# Tuning a nanobody against a PD(D/E)XK endonuclease domain

The target is a PD(D/E)XK endonuclease domain-containing protein from Ktedonobacteraceae.

Target sequence: MLTRKVKNNTARKGEITETIVLAKLVELGYECLLPFGHDSRYDIAIDDGGKLIRVQCKTARYIEEIGCVHFPTVTTYARVGGKQHIRKGYKGQIEYFGVYCPDLGKVYLVPIEDAPEYEMTLRLQPTKNNQEKGVRWAKDYEV

Starting nanobody, numbered sequentially like the target: QVQLVESGGGLVQPGRSLRLSCAASGYTIGISRTAWYRQAPGKQRELVASIFSNGEIYYADSVKGRFTISRDNGKNTVYLQMNSLKPEDTAVYYCNVDASDYWGQGTQVTVSS

Predicted structure:
């Protein structure tokens, strides 16, 4: 009988996301590797025939009023004692974002080439102005 | 540590205007979606307006044409200009940034005759 549960905080959300993305990648048949230590810029690697494919996990939100899945594409650090943030993108460091949206129970695999500099939306609902060029549809990244 | 401070609320008559400010520290406003939410007594918190890092803006239908969200990256502040206020706009207004699910303490807006 299991009697202890941990609080669901920011670190726990990250652990849940990594676990779910890893499970999905394994279910899809990929050979997955985990980096050792705490300083890696990716959470999961896929060994694709000897080529290392680096995946950074992100927890997304579904914004129902707007009709999109939304997640950050940078890591932001605060300077100790300062008022400036240091932000880091992932270009050149990963190949994919592995995105879990708990609101929808869905996982997305997004190539870094498709990701804007700071944040990304994946549309579930049409835009109001009938413009569809350049739209990133959630269905196109869902795995 | 991220800190958000809302200000600019108050008691005003219908048809008047208020400008809310959300000043951020420990976080750079322009790198993520910033949103204004409001919560009236006994109601669920609702989205009022959002501004994304690329400048795209969303407004709830109930405030479209009356409210304007804007951002001043130099002051690390997001604003909500609220014109033509109605009693139905009475609520505590909160700003929210996506980065750590951080919320301010809120600022009260009361629109009453």
């Amino acid at each position: 009988m299991l009697t202890r549960k941990v609080k669901n905080n920011t670190a726990r959300k990250g652990e849940i996301t990594e676990t779910i993305v890893l499970a999905k990648l394994v279910e899809l048949g990929y050979e997955c590797l985990l980096p050792f230590g705490h300083d890696s810029r990716y959470d999961i690697a896929i060994d694709d025939g000897g080529k290392l494919i680096r995946v950074q996990c992100k927890t997304a939100r579904y914004i129902e009023e707007i009709g999109c899945v939304h997640f950050p594409t940078v890591t932001t650090y605060a300077r100790v004692g300062g008022k400036q943030h240091i932000r880091k993108g992932y270009k050149g460091q990963i190949e994919y974002f592995g995105v879990y949206c708990p609101d929808l129970g869905k996982v997305y695999l997004v190539p870094i080439e498709d990701a804007p500099e700071y944040e990304m939306t994946l549309r579930l609902q049409p835009t109001k102005n009938n413009q569809e060029k350049g739209v990133r549809w959630a269905k196109d990244y869902e795995v | 540590q991220v800190q958000l401070v809302e200000s600019g609320g108050g008691l005003v008559q219908p048809g008047r205007s208020l400008r809310l400010s959300c000043a951020a520290s420990g976080y750079t406003i322009g790198i993520s979606r910033t949103a204004w939410y409001r919560q009236a007594p006994g109601k669920q918190r609702e989205l009022v307006a959002s501004i994304f890092s690329n400048g795209e803006i969303y407004y709830a239908d109930s405030v479209k044409g009356r409210f304007t969200i804007s951002r001043d990256n130099g002051k690390n502040t997001v604003y909500l200009q609220m014109n033509s206020l109605k009693p139905e706009d009475t609520a505590v207004y909160y700003c929210n940034v996506d980065a750590s699910d951080y919320w301010g303490q809120g600022t009260q807006v009361t629109v009453s005759s």

All structures and binding effects here are computed rather than measured, so they may be mistaken.

## 1. Asp101→Arg

Could Asp101→Arg, in CDR3, cost the binder some of its grip on the target?

Prediction: Yes, the grip loosens sharply. Asp101 has no steady contact to lose, yet with arginine the binder has no reliable docking position. The contacts don't explain this, though the reversed charge may be unwelcome near the target's Arg61. The starting design remains the template.

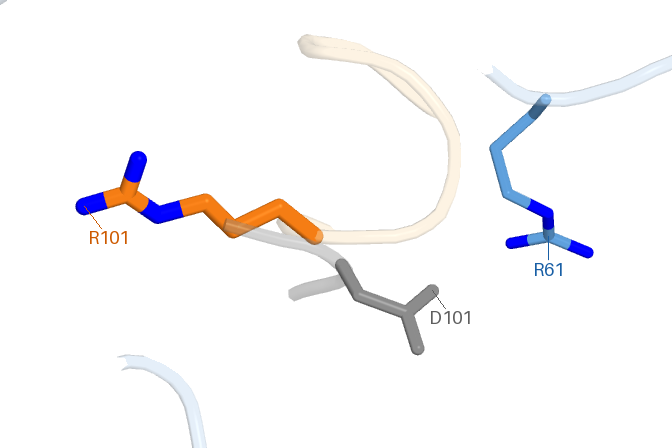
Asp101→Arg near the target's Arg61, with the old side chain in gray, the new one in orange and target residues in blue. Only one of the repeated predictions is pictured each time, with dashes for its possible hydrogen bonds; the text counts only contacts that most of the models share.

## 2. Gly26→Leu

Should we expect Gly26→Leu, in CDR1, to leave binding intact or change it?

Prediction: Change it, for the better. Glycine only grazes the target's Ala78 and His85. Leucine rests against the target's Lys83 and makes a backbone hydrogen bond to His85, so a greasy side chain probably helps settle CDR1 against this loop. Leu26 joins the template.

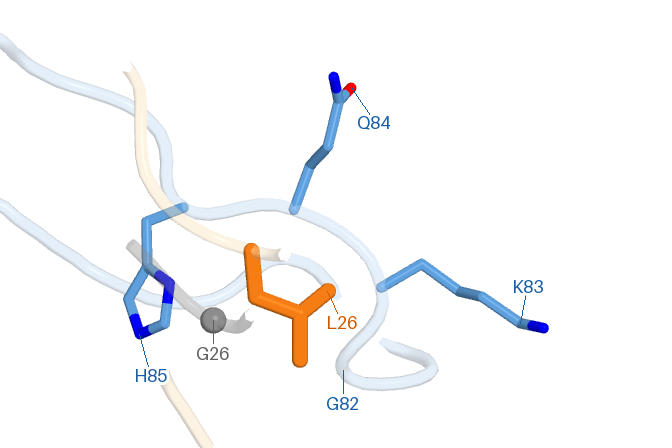
Gly26→Leu beside the target's Gly82, Lys83, Gln84 and His85.

## 3. Arg33→Tyr and Tyr58→Phe

Do Arg33→Tyr in CDR1 and Tyr58→Phe in CDR2 reduce the binder's affinity?

Prediction: No, affinity seems to increase. Tyr33 keeps arginine's contact with the target's Ile63 and its backbone hydrogen bond to Glu119, while also reaching Ile66 and His70. A neutral ring plausibly suits this partly hydrophobic patch better than a positive charge. Phe58 lies against the target's Glu65 and Ile66, as tyrosine does. Neither substitution is tested alone, so credit stays with the pair, and both carry forward.

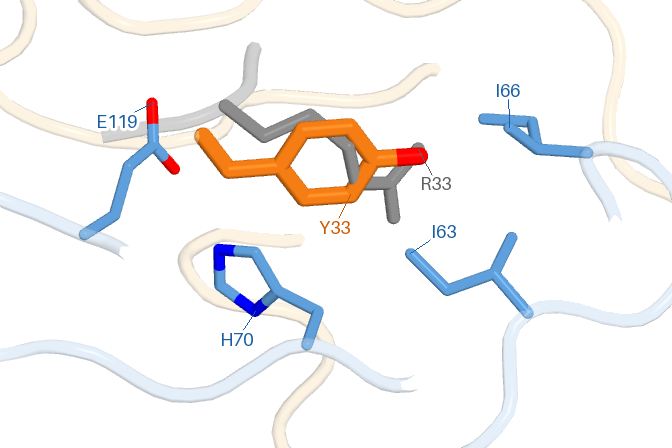
Arg33→Tyr with the target's Ile63, Ile66, His70 and Glu119.

## 4. Tyr27→Arg and Ser53→Gly

How do Tyr27→Arg in CDR1 and Ser53→Gly in CDR2 look for binding?

Prediction: Poor, as binding deteriorates badly. Tyr27 just brushes the target's Gln84, and arginine finds no lasting partner. Ser53 nestles against the target's Tyr118 and Glu119, hydrogen-bonding twice to the glutamate, and glycine keeps only the backbone bond. That looks like the larger loss, although this step cannot separate the two. Both are dropped.

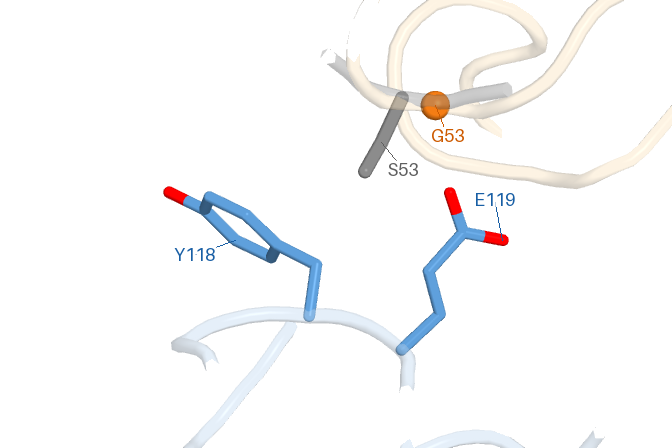
Ser53→Gly next to the target's Tyr118 and Glu119.

## 5. Ser50→Thr

How is binding affected by Ser50→Thr, in CDR2?

Prediction: Negatively. Threonine's extra methyl group turns a glancing contact with the target's Ile66 into real packing. However, the binder's Tyr33 loses Ile66, and its Ala99 loses the target's Ile63. The added bulk may displace better-placed neighbours, so the template keeps serine.

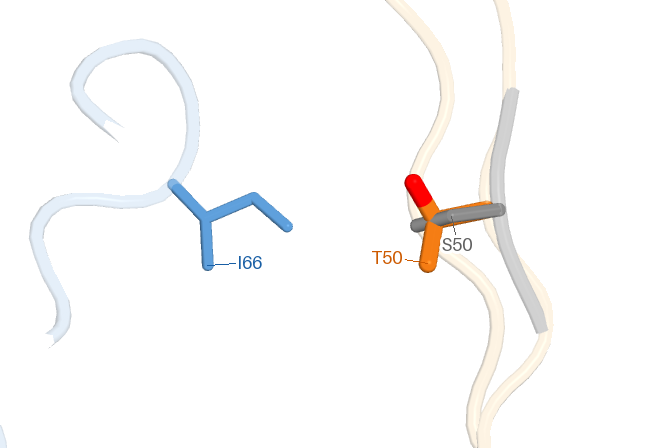
Ser50→Thr beside the target's Ile66.

## 6. Phe52→Met

Could Phe52→Met, in CDR2, weaken the binder's hold?

Prediction: Yes, the hold slackens. Phenylalanine spans the target's Ile66, Glu119 and Thr121, while methionine reaches only the last two. Both are hydrophobic, but a flexible chain apparently cannot cover this surface as a broad ring does. Phe52 stays.

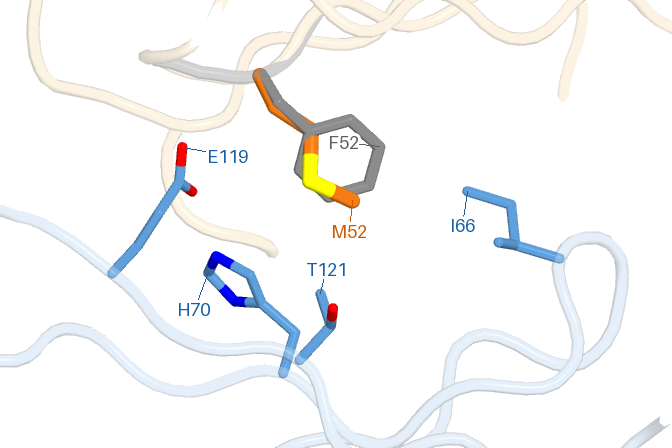
Phe52→Met among the target's Ile66, His70, Glu119 and Thr121.

## 7. Leu26→Gly and Ile31→Asn

Should we expect Leu26→Gly and Ile31→Asn, both in CDR1, to alter binding?

Prediction: They leave it about the same. Leucine here only skims the target's Thr76 and His85, and glycine makes a backbone hydrogen bond to His85. Asn31 retains isoleucine's packing against the target's Arg87 and Tyr118 and adds a backbone hydrogen bond to Arg87. The binder's Ser32 also bonds to Arg87, while its Tyr33 loses the bond to Glu119. Gains and losses may cancel, and the template is unchanged.

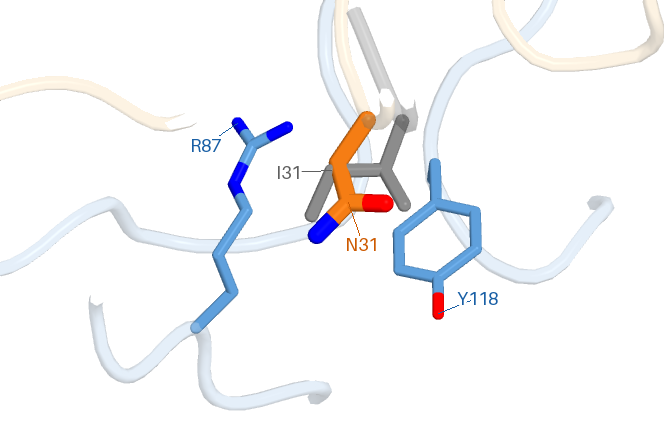
Ile31→Asn with the target's Arg87 and Tyr118.

## 8. Ser50→Thr, Phe52→Thr and Tyr59→Leu

Do the CDR2 substitutions Ser50→Thr, Phe52→Thr and Tyr59→Leu lower affinity?

Prediction: Yes, affinity seems to fall steeply. No dependable complex emerges, so there are no new contacts to inspect. Thr50 is already unfavorable alone, and Thr52 is probably too short to bridge the target's Ile66 and Thr121. Tyr59 has no steady target contact, leaving its role unclear. None is kept.

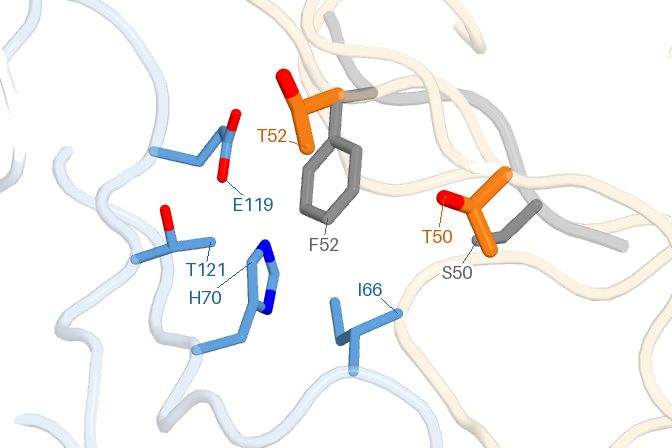
Phe52→Thr and Ser50→Thr near the target's Ile66, His70, Glu119 and Thr121.

## 9. Tyr33→Asn and Ser53→Leu

What is the outlook for binding with Tyr33→Asn in CDR1 and Ser53→Leu in CDR2?

Prediction: Poor, with a large drop. The binder's placement becomes uncertain. Asparagine is likely too small to replace tyrosine across the target's Ile63, Ile66 and His70, and leucine has no hydroxyl to offer Glu119. Either could be responsible, and both are discarded.

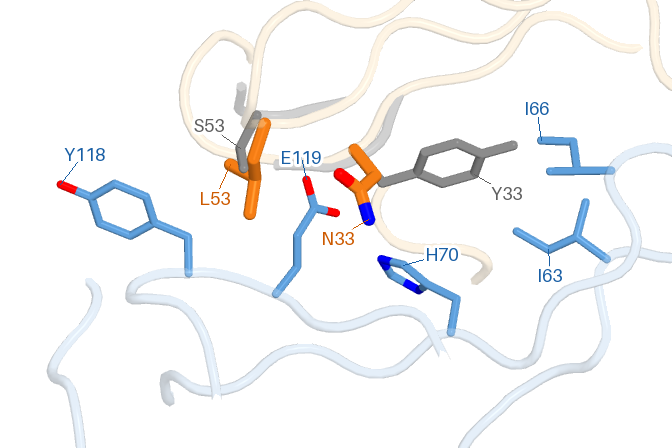
Tyr33→Asn and Ser53→Leu, laid onto the earlier design's pose, with the target's Ile63, Ile66, His70, Tyr118 and Glu119.

## 10. Phe52→Lys

How does binding respond to Phe52→Lys, in CDR2?

Prediction: Very negatively. Lysine could in principle pair with the target's Glu119, but no convincing binding arrangement appears. Alongside the methionine result, this suggests that the surface from the target's Ile66 to Thr121 needs broad nonpolar cover. The template keeps its ring.

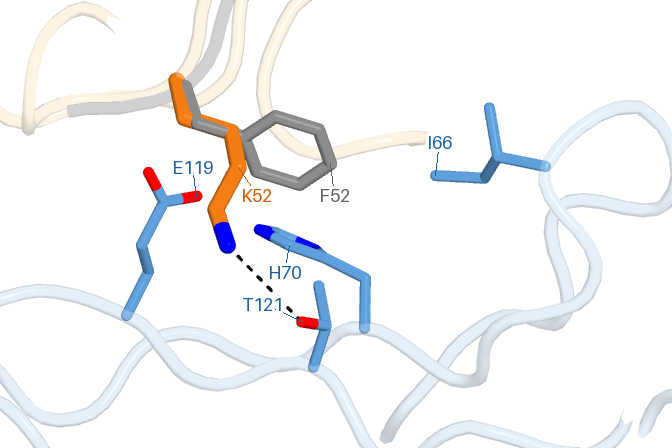
Phe52→Lys among the target's Ile66, His70, Glu119 and Thr121.

## 11. Ser53→Gly

Could Ser53→Gly, alone this time, cost the binder some grip?

Prediction: Yes, a great deal. Again the packing against the target's Tyr118 and Glu119 disappears, along with one hydrogen bond to Glu119. New contacts, including a backbone bond from the binder's Asn54 to that glutamate, do not compensate. This substitution could account for the drop in step 4 by itself, and serine stays.

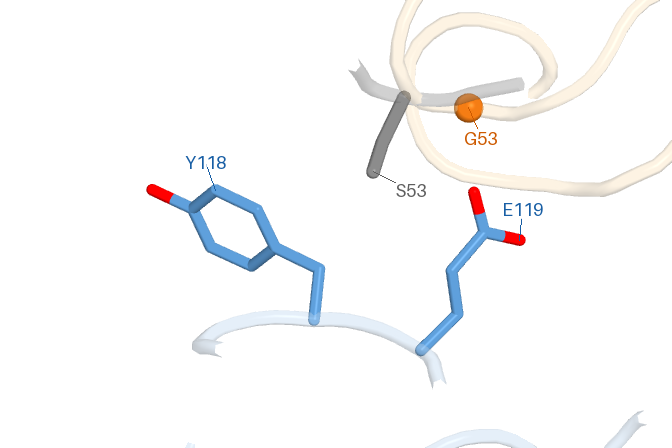
Ser53→Gly beside the target's Tyr118 and Glu119.

## 12. Ile31→Asn

Should we expect Ile31→Asn by itself to preserve binding or shift it?

Prediction: Shift it, for the better. Asn31 trades packing against the target's Arg87 for a backbone hydrogen bond to it, and still touches Tyr118. The binder's Ser32 also bonds to Arg87 and its Leu26 to His85, though Tyr33 lets go of Glu119. A polar residue seems to help CDR1 engage the arginine. Comparison with step 7 suggests that removing Leu26 masks this gain. Asn31 enters the template.

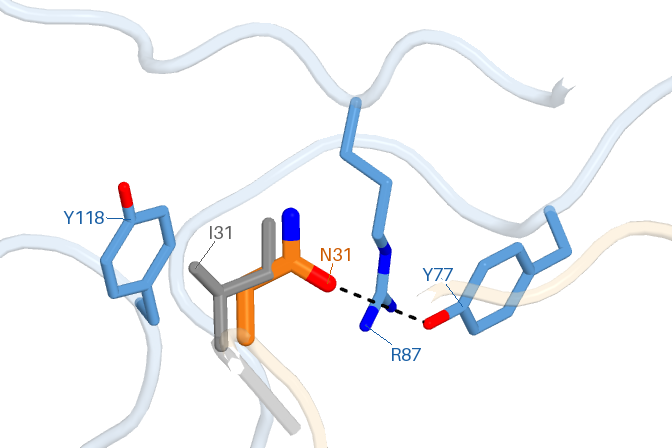
Ile31→Asn with the target's Tyr77, Arg87 and Tyr118.

## 13. Thr28→Ile and Asp101→Ser

Do Thr28→Ile in CDR1 and Asp101→Ser in CDR3 reduce affinity?

Prediction: Yes, affinity seems to decrease. Isoleucine sits more closely against the target's His85 than threonine does, but the binder's Leu26 loses its hydrogen bond there. In the current template, Asp101 forms salt bridges with the target's Lys13 and Arg61, and serine gives up both. That loss would fit step 1, although neither substitution is isolated. Both are set aside.

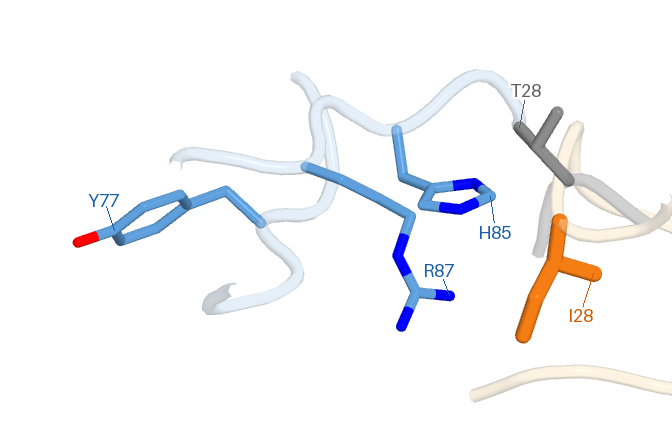
Thr28→Ile near the target's Tyr77, His85 and Arg87.

## 14. Ser32→Glu

How does Ser32→Glu, in CDR1, look for binding?

Prediction: Poor, with binding far weaker. Glutamate replaces serine's hydrogen bond to the target's Arg87 with packing and a salt bridge. Meanwhile, the binder's Asn31 loses both Arg87 and Tyr118, and its Asp98 loses a salt bridge to Arg87. The longer side chain appears to win one pairing by disrupting a network, so Ser32 remains.

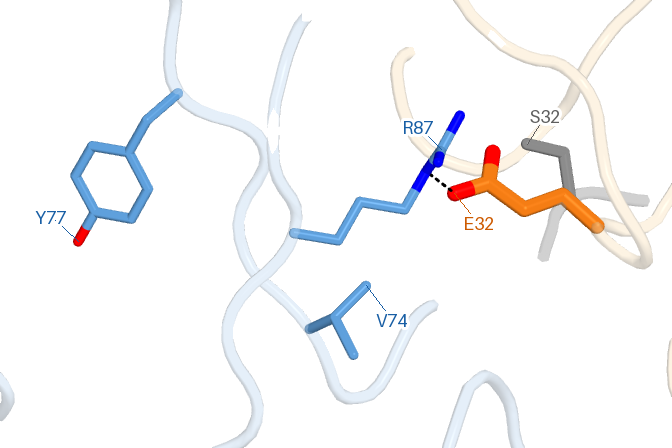
Ser32→Glu with the target's Val74, Tyr77 and Arg87.

## 15. Thr28→Asp, Asp98→Asn and Ala99→Phe

How is binding affected by Thr28→Asp in CDR1, together with Asp98→Asn and Ala99→Phe in CDR3?

Prediction: Positively. Alanine touches only the target's Arg61, whereas Phe99 also covers Ile63 and His70, with the binder's Tyr33 giving up Ile63. Asp28, like threonine, hardly meets the target. Asn98 forfeits the salt bridge to the target's Arg87, and the binder's Ser32 loses its bond there too, but Leu26 and Tyr27 gain packing against the target's Gly82 and His85, respectively. The new ring is a plausible contributor, though nothing isolates it. All three carry forward.

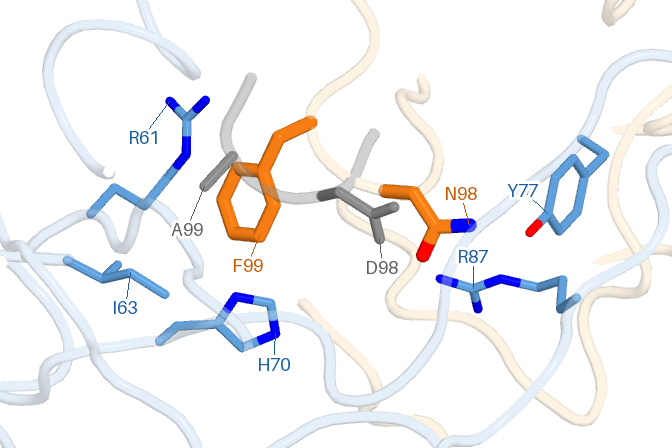
Ala99→Phe and Asp98→Asn with the target's Arg61, Ile63, His70, Tyr77 and Arg87.

## What this target wants

The design from step 15 is the best overall, with a confidently modelled interface and much better predicted binding than the start.

Final nanobody: QVQLVESGGGLVQPGRSLRLSCAASLYDIGNSYTAWYRQAPGKQRELVASIFSNGEIFYADSVKGRFTISRDNGKNTVYLQMNSLKPEDTAVYYCNVNFSDYWGQGTQVTVSS

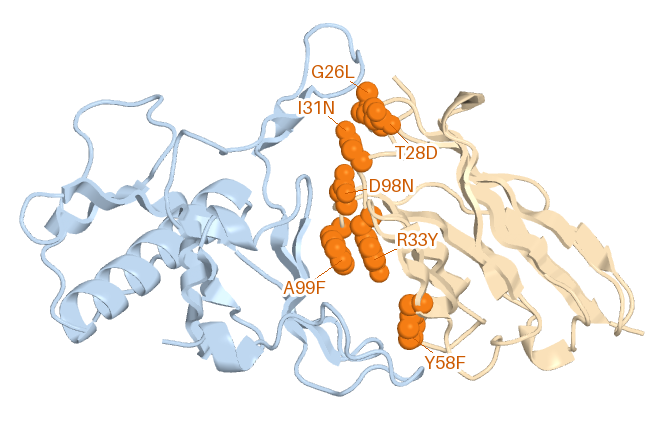
The final complex, with the target in pale blue, the binder in pale orange and side chains that differ from the start as orange spheres.

The predictions favor aromatic cover over the target's Ile63, Ile66, His70 and Thr121, supplied by the binder's Phe52 and Phe99. The binder's Leu47 and Phe58 flank this patch at the target's Glu65 and Ile66, and its Asp61 pairs with Lys128. Tyr33 belongs to a favorable pair of substitutions, but is not among the final design's main contacts.

They also favor a small hydrogen-bonding serine at binder position 53, facing the target's Glu119. In CDR1, hydrophobic Leu26 and aromatic Tyr27 suit the target's loop around His85, while polar Asn31 suits Arg87 and Tyr118.

On the binder, the predictions argue against removing the ring at 52 or the hydroxyl at 53, enlarging the serines at 32 and 50, and placing a positive charge at 101. Even an attractive new contact can lower predicted binding when neighbouring residues lose theirs.